The target is an aminotransferase, class I and II, from Hyphomicrobiales.

Target sequence: MRSTFRNLSGLIHRSVPVETQLALAKFIGGGHFASHLRRMRGLYAERREAFGKAGWAALAGLARIDCSESGLNALAWLENGREDRTAHRAVLAAGLQCYPLSDYTISAVRPGALILGYAGVPVERMTPYVGRLAEALFRL

Starting binder sequence: SLELEEMKKKLELKIKALNDQIYYAMRVDASPEVVKALLEFALSRAEAAKEEGKEVDSPELLEQIEKAINSLEEKIKEVEAQ

Folding the sequences together gives this model.
């Protein structure tokens, strides 16, 4: 049987609380993940800065952005009572990856939030990325 | 009708979000190319909202959307001049 544990991203989308999920990702990667993160810190810092700047403006009135300590994920806290599972389906229909926070908590969260893996988006594609995200949420 | 009032309320929220997006796009610490792209995305959303405004037959909401469109076009020109 082929090992599935080489693909650590597959472990993150399971139904666990976000704090536990983020801690688990860091723990699984231990020395290797921490070393990789340090080497890539400059690259991810550029992507986080681009995401924060463009995303905060594009998502104004739609969602509030909280970037994770790891610099790999953000939470988009939905405004005006929008449900995160509904927003998740709209964002997927727009061709974007995200996860609804409520799938990873014991109780549904209020307000709802989307988990965004912006770290996989190159800086030059970040503005179109946040624009499409905003479009999907704006239609709700 | 109840449906019409819900459409108007949803559109009011969209207009508020649109105005916020314009305000913050002009204040983001980013290159003129990024700012222009954000404004152009907001303009596209404003044009879509205008069609919704026609469906709800609300001159007041249409006026607010037209103001947002005019503001966006003006700010895009400002950014292009940089």
């Amino acid at each position: 049987m082929r090992s599935t544990f080489r693909n650590l991203s597959g472990l993150i989308h399971r139904s666990v609380p976000v704090e536990t999920q983020l801690a688990l990702a860091k723990f699984i990667g231990g020395g290797h993940f921490a070393s990789h993160l340090r080497r890539m810190r400059g690259l991810y810092a550029e992507r986080r800065e681009a995401f924060g700047k463009a995303g905060w403006a594009a998502l104004a009135g739609l969602a509030r952005i909280d970037c994770s300590e790891s610099g790999l994920n953000a939470l988009a806290w939905l405004e005006n009572g929008r449900e995160d599972r509904t927003a998740h389906r709209a964002v997927l229909a727009a061709g974007l990856q995200c996860y609804p926070l409520s799938d990873y908590t014991i109780s549904a969260v209020r307000p709802g939030a989307l988990i965004l893996g912006y770290a996989g988006v190159p800086v030059e594609r970040m503005t179109p990325y946040v624009g499409r995200l905003a479009e999907a949420l704006f239609r709700l | 009708s109840l449906e019409l009032e819900e459409m108007k309320k949803k559109l009011e929220l969209k207009i508020k979000a649109l105005n916020d997006q314009i305000y913050y796009a002009m204040r983001v610490d980013a290159s003129p190319e990024v700012v222009k792209a954000l404004l152009e995305f907001a303009l596209s959303r404003a044009e879509a909202a205008k069609e919704e405004g026609k469906e709800v037959d609300s001159p007041e909401l249409l006026e607010q959307i037209e103001k947002a469109i005019n503001s966006l076009e003006e700010k895009i020109k400002e950014v292009e001049a940089q």

Every structure and binding outcome here is a computed prediction, and none is a laboratory measurement.

Q: Would the A17E variant be preferred over our reference, the starting minibinder?

A: No, the reference is predicted to bind better. Ala17, in the binder's first helix, rests against the target's Gly61, and with glutamate no reliable binding pose emerges. So close to the target's backbone, there is probably little room for a long, charged side chain.

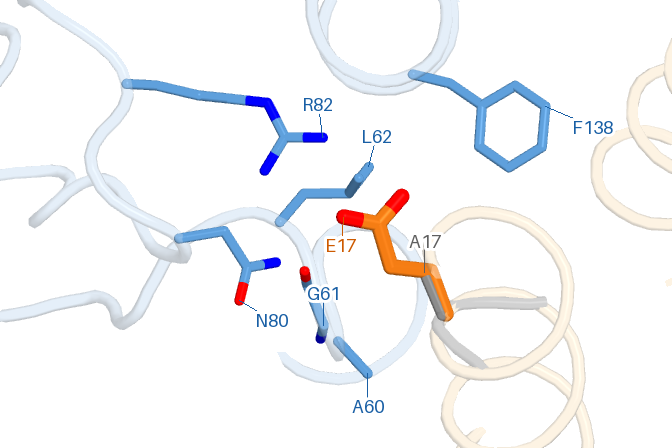
A17E overlaid on the reference pose, with the old side chain gray, the new one orange, and target residues, including Gly61 and Leu62, blue. In every panel, a dashed line is a polar contact in that particular model; the description keeps to bonds found in a majority of the models.

Q: Does Q21I bring about stronger binding?

A: No, predicted binding weakens. The binder's Gln21 lies against the target's Ala60 and hydrogen-bonds to its backbone. An isoleucine side chain cannot make that bond, which may be why the variant's placement is uncertain.

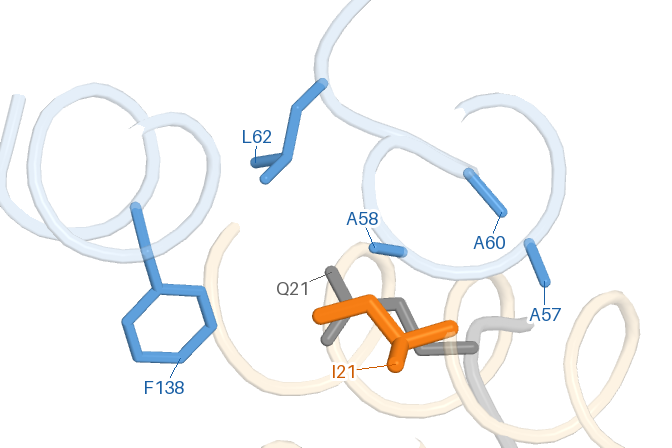
Q21I on the reference pose, near target Ala58 and Ala60.

Q: Should we consider K14D/Q21M a downgrade?

A: Yes, a predicted downgrade, with no dependable pose. Aspartate shortens the binder's Lys14, which leans on the target's Phe138, and reverses its charge, while methionine lacks the hydrogen-bonding amide of Gln21. Either change could be responsible.

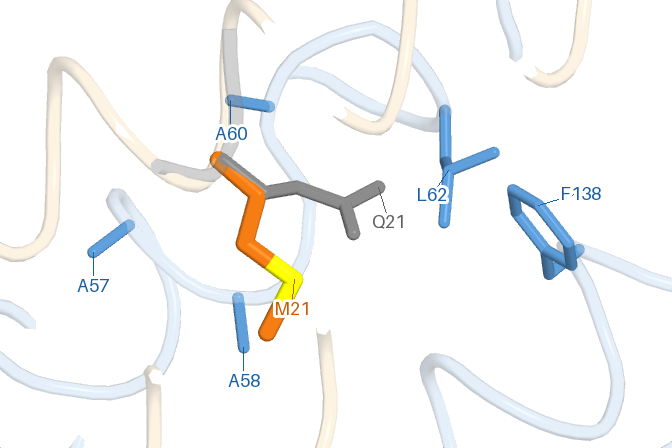
Q21M on the reference pose, beside target Ala58 and Ala60.

Q: Does K14Y/V28D strengthen binding?

A: No, modelled binding gets weaker, and the new contacts are unclear. Tyrosine puts a bulky ring where lysine meets the target's Phe138, and aspartate replaces the nonpolar Val28, in the binder's loop, against the target's Lys53. We cannot separate their effects.

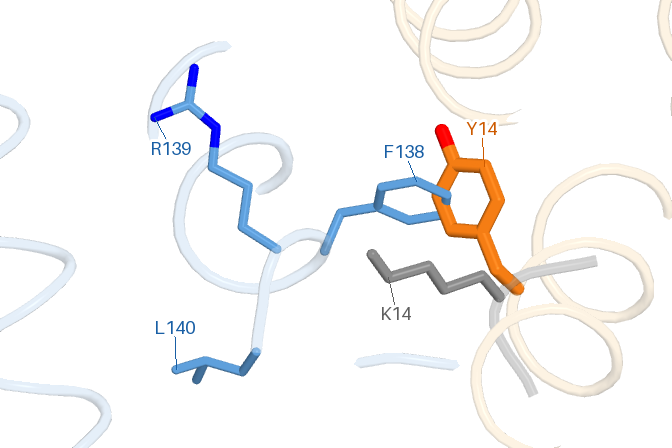
K14Y on the reference pose, with target Phe138, Arg139 and Leu140.

Q: Would Q21K be preferred for engaging the target?

A: No, the reference is expected to bind better, and the variant cannot be placed reliably. Lysine can donate hydrogen bonds, but its charged tip seems a poor substitute for a neutral amide at the backbone of the target's Ala60.

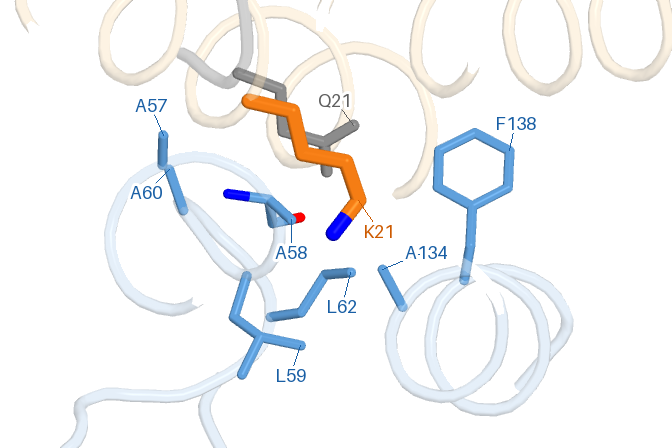
K at binder position 21, the Q21K change, on the reference pose near target Ala60 and Leu62.

Q: Does K14L give stronger binding than the reference?

A: No, computed binding weakens and the pose becomes doubtful. Leucine might seem a natural partner for the target's Phe138, but lysine's longer reach or its amino group may matter more than added hydrophobicity.

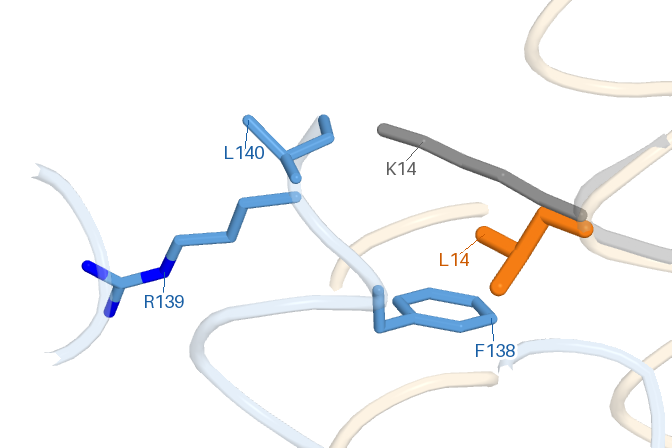
K14L on the reference pose, beside target Phe138 and Arg139.

Q: Is R45Y a step down from the reference?

A: Yes, the prediction is a step down. Arg45, in the binder's second helix, lies along the target's Glu135 and Phe138, whereas tyrosine yields no trustworthy arrangement. A flexible, positive side chain plausibly suits this acidic and aromatic patch better than a rigid ring.

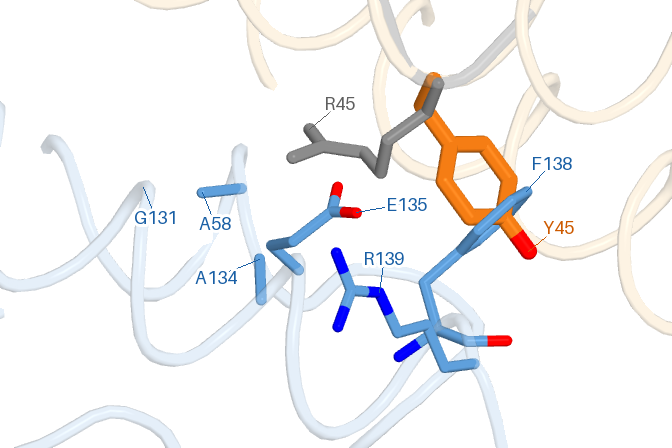
R45Y on the reference pose, with target Glu135 and Phe138.

Q: Does L13K strengthen the binder's hold?

A: No, predicted binding stays about the same. Leucine and lysine both touch the target's Asn80, perhaps because either offers a hydrocarbon stretch to lean on. The reference keeps Leu13.

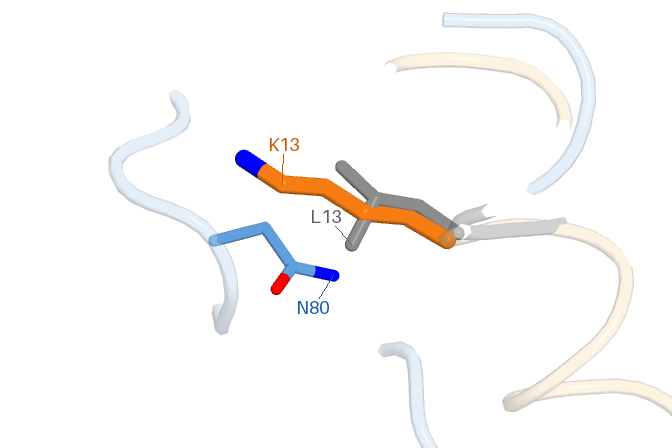
L13K beside target Asn80.

Q: Would we choose A17N/F41Q over the reference?

A: No, the reference is predicted to bind better, and the variant has no clear pose. Asparagine may crowd the target's Gly61, while glutamine removes the binder's Phe41 ring from the target's Thr127, Pro128 and Gly131. The loss could come from either or both.

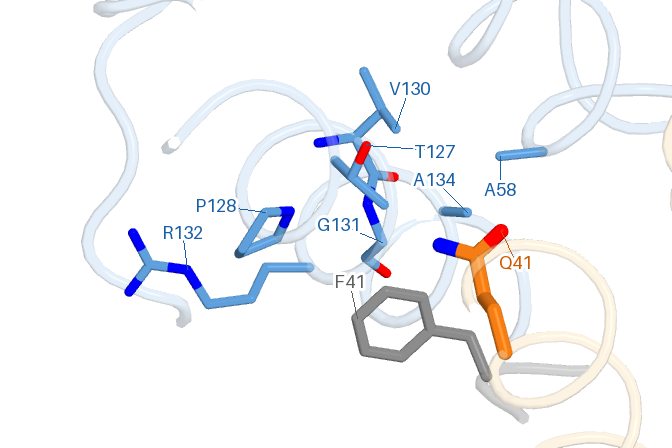
F41Q on the reference pose, near target Thr127, Pro128 and Gly131.

Q: Does K10Y/L38S lead to tighter binding?

A: No, modelled binding weakens, leaving the fit uncertain. The binder's Lys10 only grazes the target's Arg139 and Leu140, while its Leu38 sits against the target's Ala54. Serine would give up much of that nonpolar contact, though the tyrosine may also contribute.

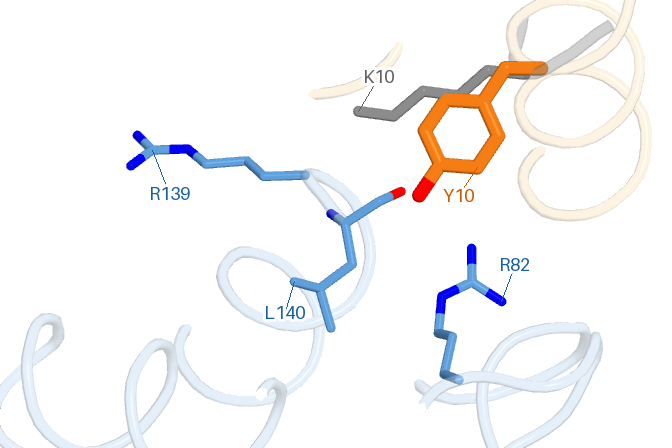
K10Y on the reference pose, with target Arg82, Arg139 and Leu140.

Q: Should D20A count as a downgrade?

A: No, it is a large predicted upgrade. Both aspartate and alanine at binder position 20 contact the target's Ala60, so the partner is unchanged. The likely benefit is that a methyl group meets this nonpolar neighbor without the cost of stripping water from a carboxylate. The D20A variant becomes the reference.

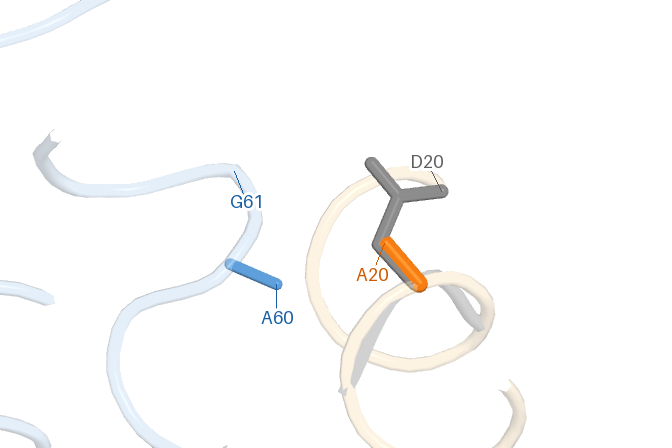
D20A beside target Ala60 and Gly61.

Q: Does V34T strengthen binding relative to this new reference?

A: No, computed binding is essentially level. Valine and threonine are similar in shape, and from the binder's second helix each just brushes the target's Thr127. Val34 stays.

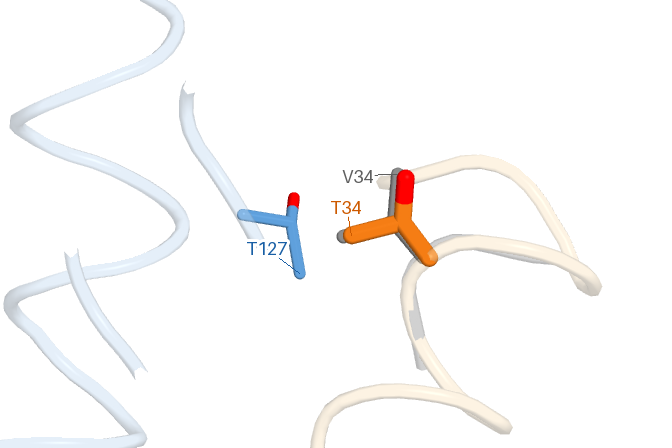
V34T near target Thr127.

Q: Would Q21H/D29N be preferred for engaging the target?

A: No, the reference is predicted to bind far better, and the variant lacks a credible pose. Histidine reshapes the group that bonds to the backbone of the target's Ala60. Asparagine cannot keep the salt bridge from the binder's Asp29 to the target's Lys53. Their separate costs are unknown.

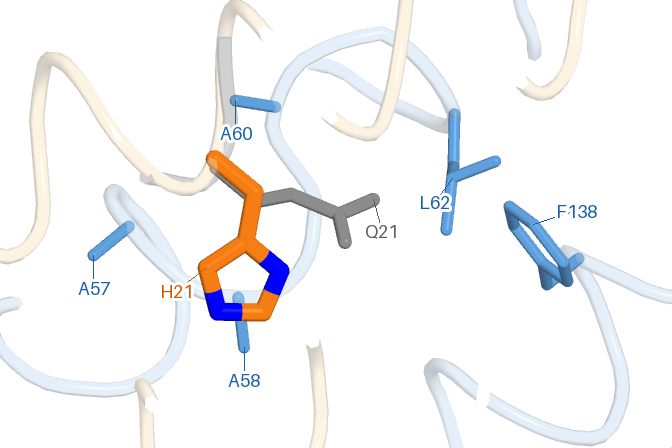
Q21H on the reference pose, beside target Ala58 and Ala60.

Q: Does L13R bring about stronger binding?

A: No, predicted binding weakens sharply. Leucine rests on the target's Asn80, whereas arginine hardly makes contact. Charge alone is an unlikely explanation, since lysine is tolerated here in the starting design. Poorer packing may contribute, but does not clearly account for so large a drop.

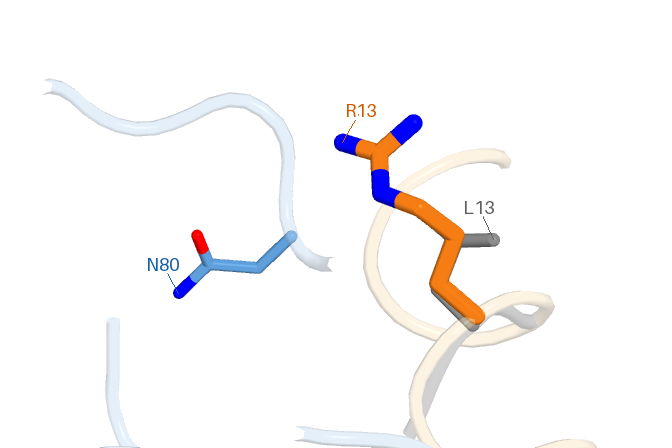
L13R near target Asn80.

Q: Should we regard A20N as a downgrade?

A: Yes, a large one in the prediction, although asparagine, like alanine, touches the target's Ala60. Both aspartate and neutral asparagine do much worse than alanine, suggesting that the difficulty is size or polarity rather than just negative charge.

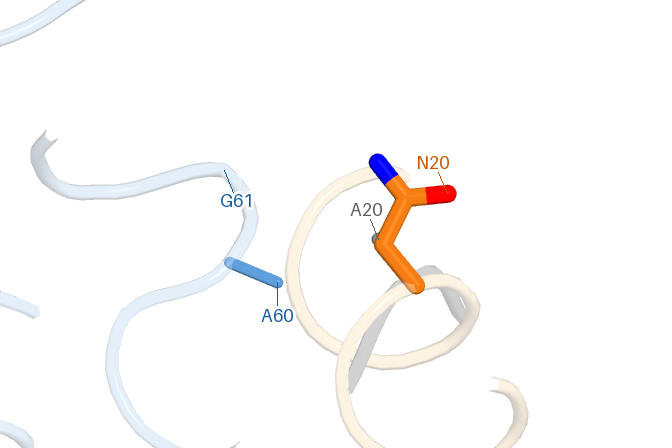
A20N with target Ala60 and Gly61.

Q: Does A17Y strengthen binding to the target?

A: No, modelled binding gets much weaker, with no settled placement. Where alanine's methyl group fits against the target's Gly61, a tyrosine ring would probably hold the two proteins apart.

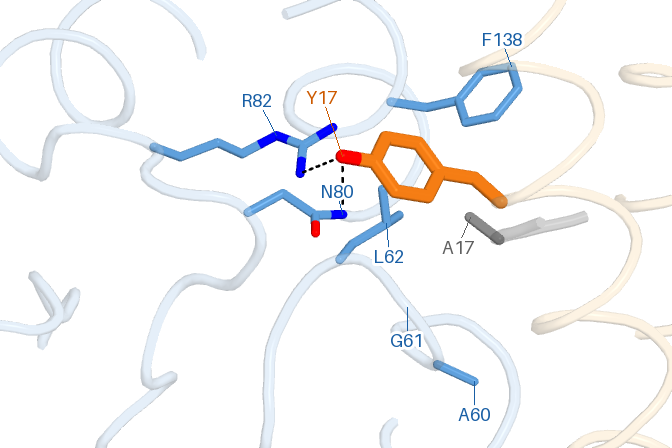
A17Y on the reference pose, near target Gly61, Leu62 and Asn80.

Q: Would L13R/Y24N be preferred over the reference?

A: Yes, it is predicted to bind far better. The binder's Tyr24 lies against the target's Trp56, Ala57 and Ala60. The smaller asparagine gives up Ala60, keeps the other contacts and hydrogen-bonds to the backbone of Trp56. Binder Arg13 rests on target Asn80, as leucine does. Elsewhere, binder Gln21 gains a hydrogen bond to the backbone of target Ala58, and binder Arg27 and Leu38 reach target Trp56 and Ala57, respectively.

Since L13R alone does much worse on the same reference, Y24N appears to drive the gain, perhaps by letting the helices settle closer. We cannot tell whether arginine helps once asparagine is present. Both changes pass into the new reference.

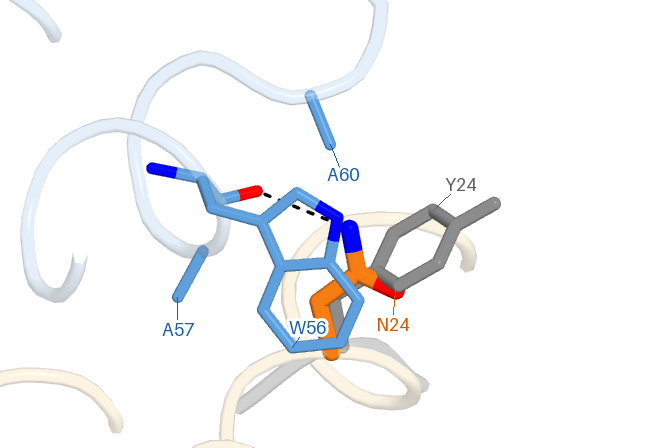
Y24N beside target Trp56, Ala57 and Ala60.

Q: Does K14M/R45F produce stronger binding?

A: No, computed binding falls steeply and the pose is unreliable. In the reference, binder Lys14 touches target Phe138 and Arg139 and hydrogen-bonds to the Phe138 backbone, while binder Arg45 spans target Ala134, Glu135 and Phe138. Each replacement removes a positive, hydrogen-bonding tip, and either loss may matter.

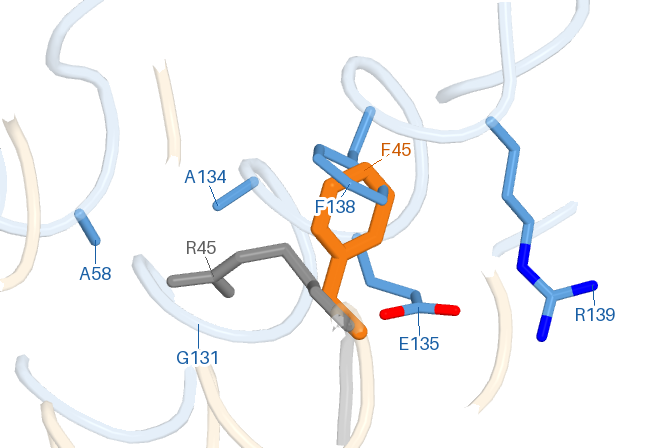
R45F on the reference pose, with target Ala134, Glu135 and Phe138.

Q: Is A17W a downgrade from the reference?

A: Yes, a large predicted downgrade. Alanine's contact with the target's Gly61 gives way to an uncertain fit. As with glutamate and tyrosine here, lack of space is the simplest reading.

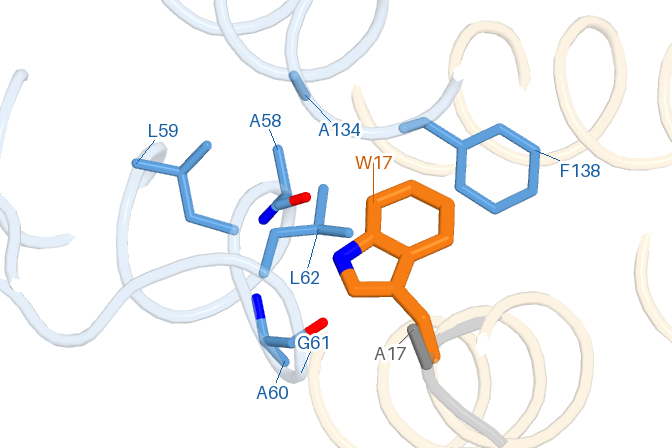
A17W on the reference pose, near target Gly61, Leu62 and Phe138.

The best design overall carries L13R/D20A/Y24N and is predicted to bind far better than the start, with a confidently modelled interface.

Its sequence is: SLELEEMKKKLERKIKALNAQIYNAMRVDASPEVVKALLEFALSRAEAAKEEGKEVDSPELLEQIEKAINSLEEKIKEVEAQ

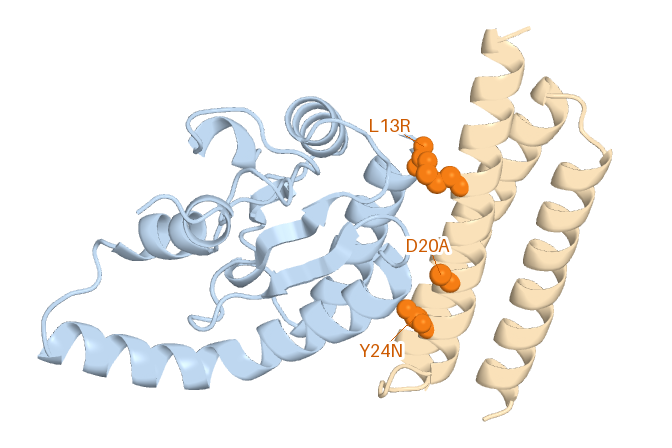
The whole final complex, with the target pale blue, the binder pale orange, and the side chains changed by L13R/D20A/Y24N as orange spheres.

So what does this target want? The predictions favor a first helix that can approach closely, with alanine at binder positions 17 and 20 against the target's Gly61 and Ala60. Beside them, they favor neutral amides, the binder's Gln21 and Asn24, which bond to the target's backbone at Ala58, Ala60 and Trp56. Around the target's Phe138, they favor the long, positive side chains of the binder's Lys14 and Arg45.

The best model also keeps binder Val28 and Asp29 at target Lys53, nonpolar binder Leu38 at target Ala54, and the binder's Phe41 ring over target Pro128 and Gly131. The case for these is less direct, because each is altered only alongside another change. Arg13 is present in the binder without evidence of a benefit of its own.

The predictions argue against larger or polar side chains at binder positions 17 and 20, against replacing Gln21, against a bulky tyrosine at 24, and against trading Lys14 or Arg45 for hydrophobic or aromatic residues simply because a target phenylalanine lies nearby.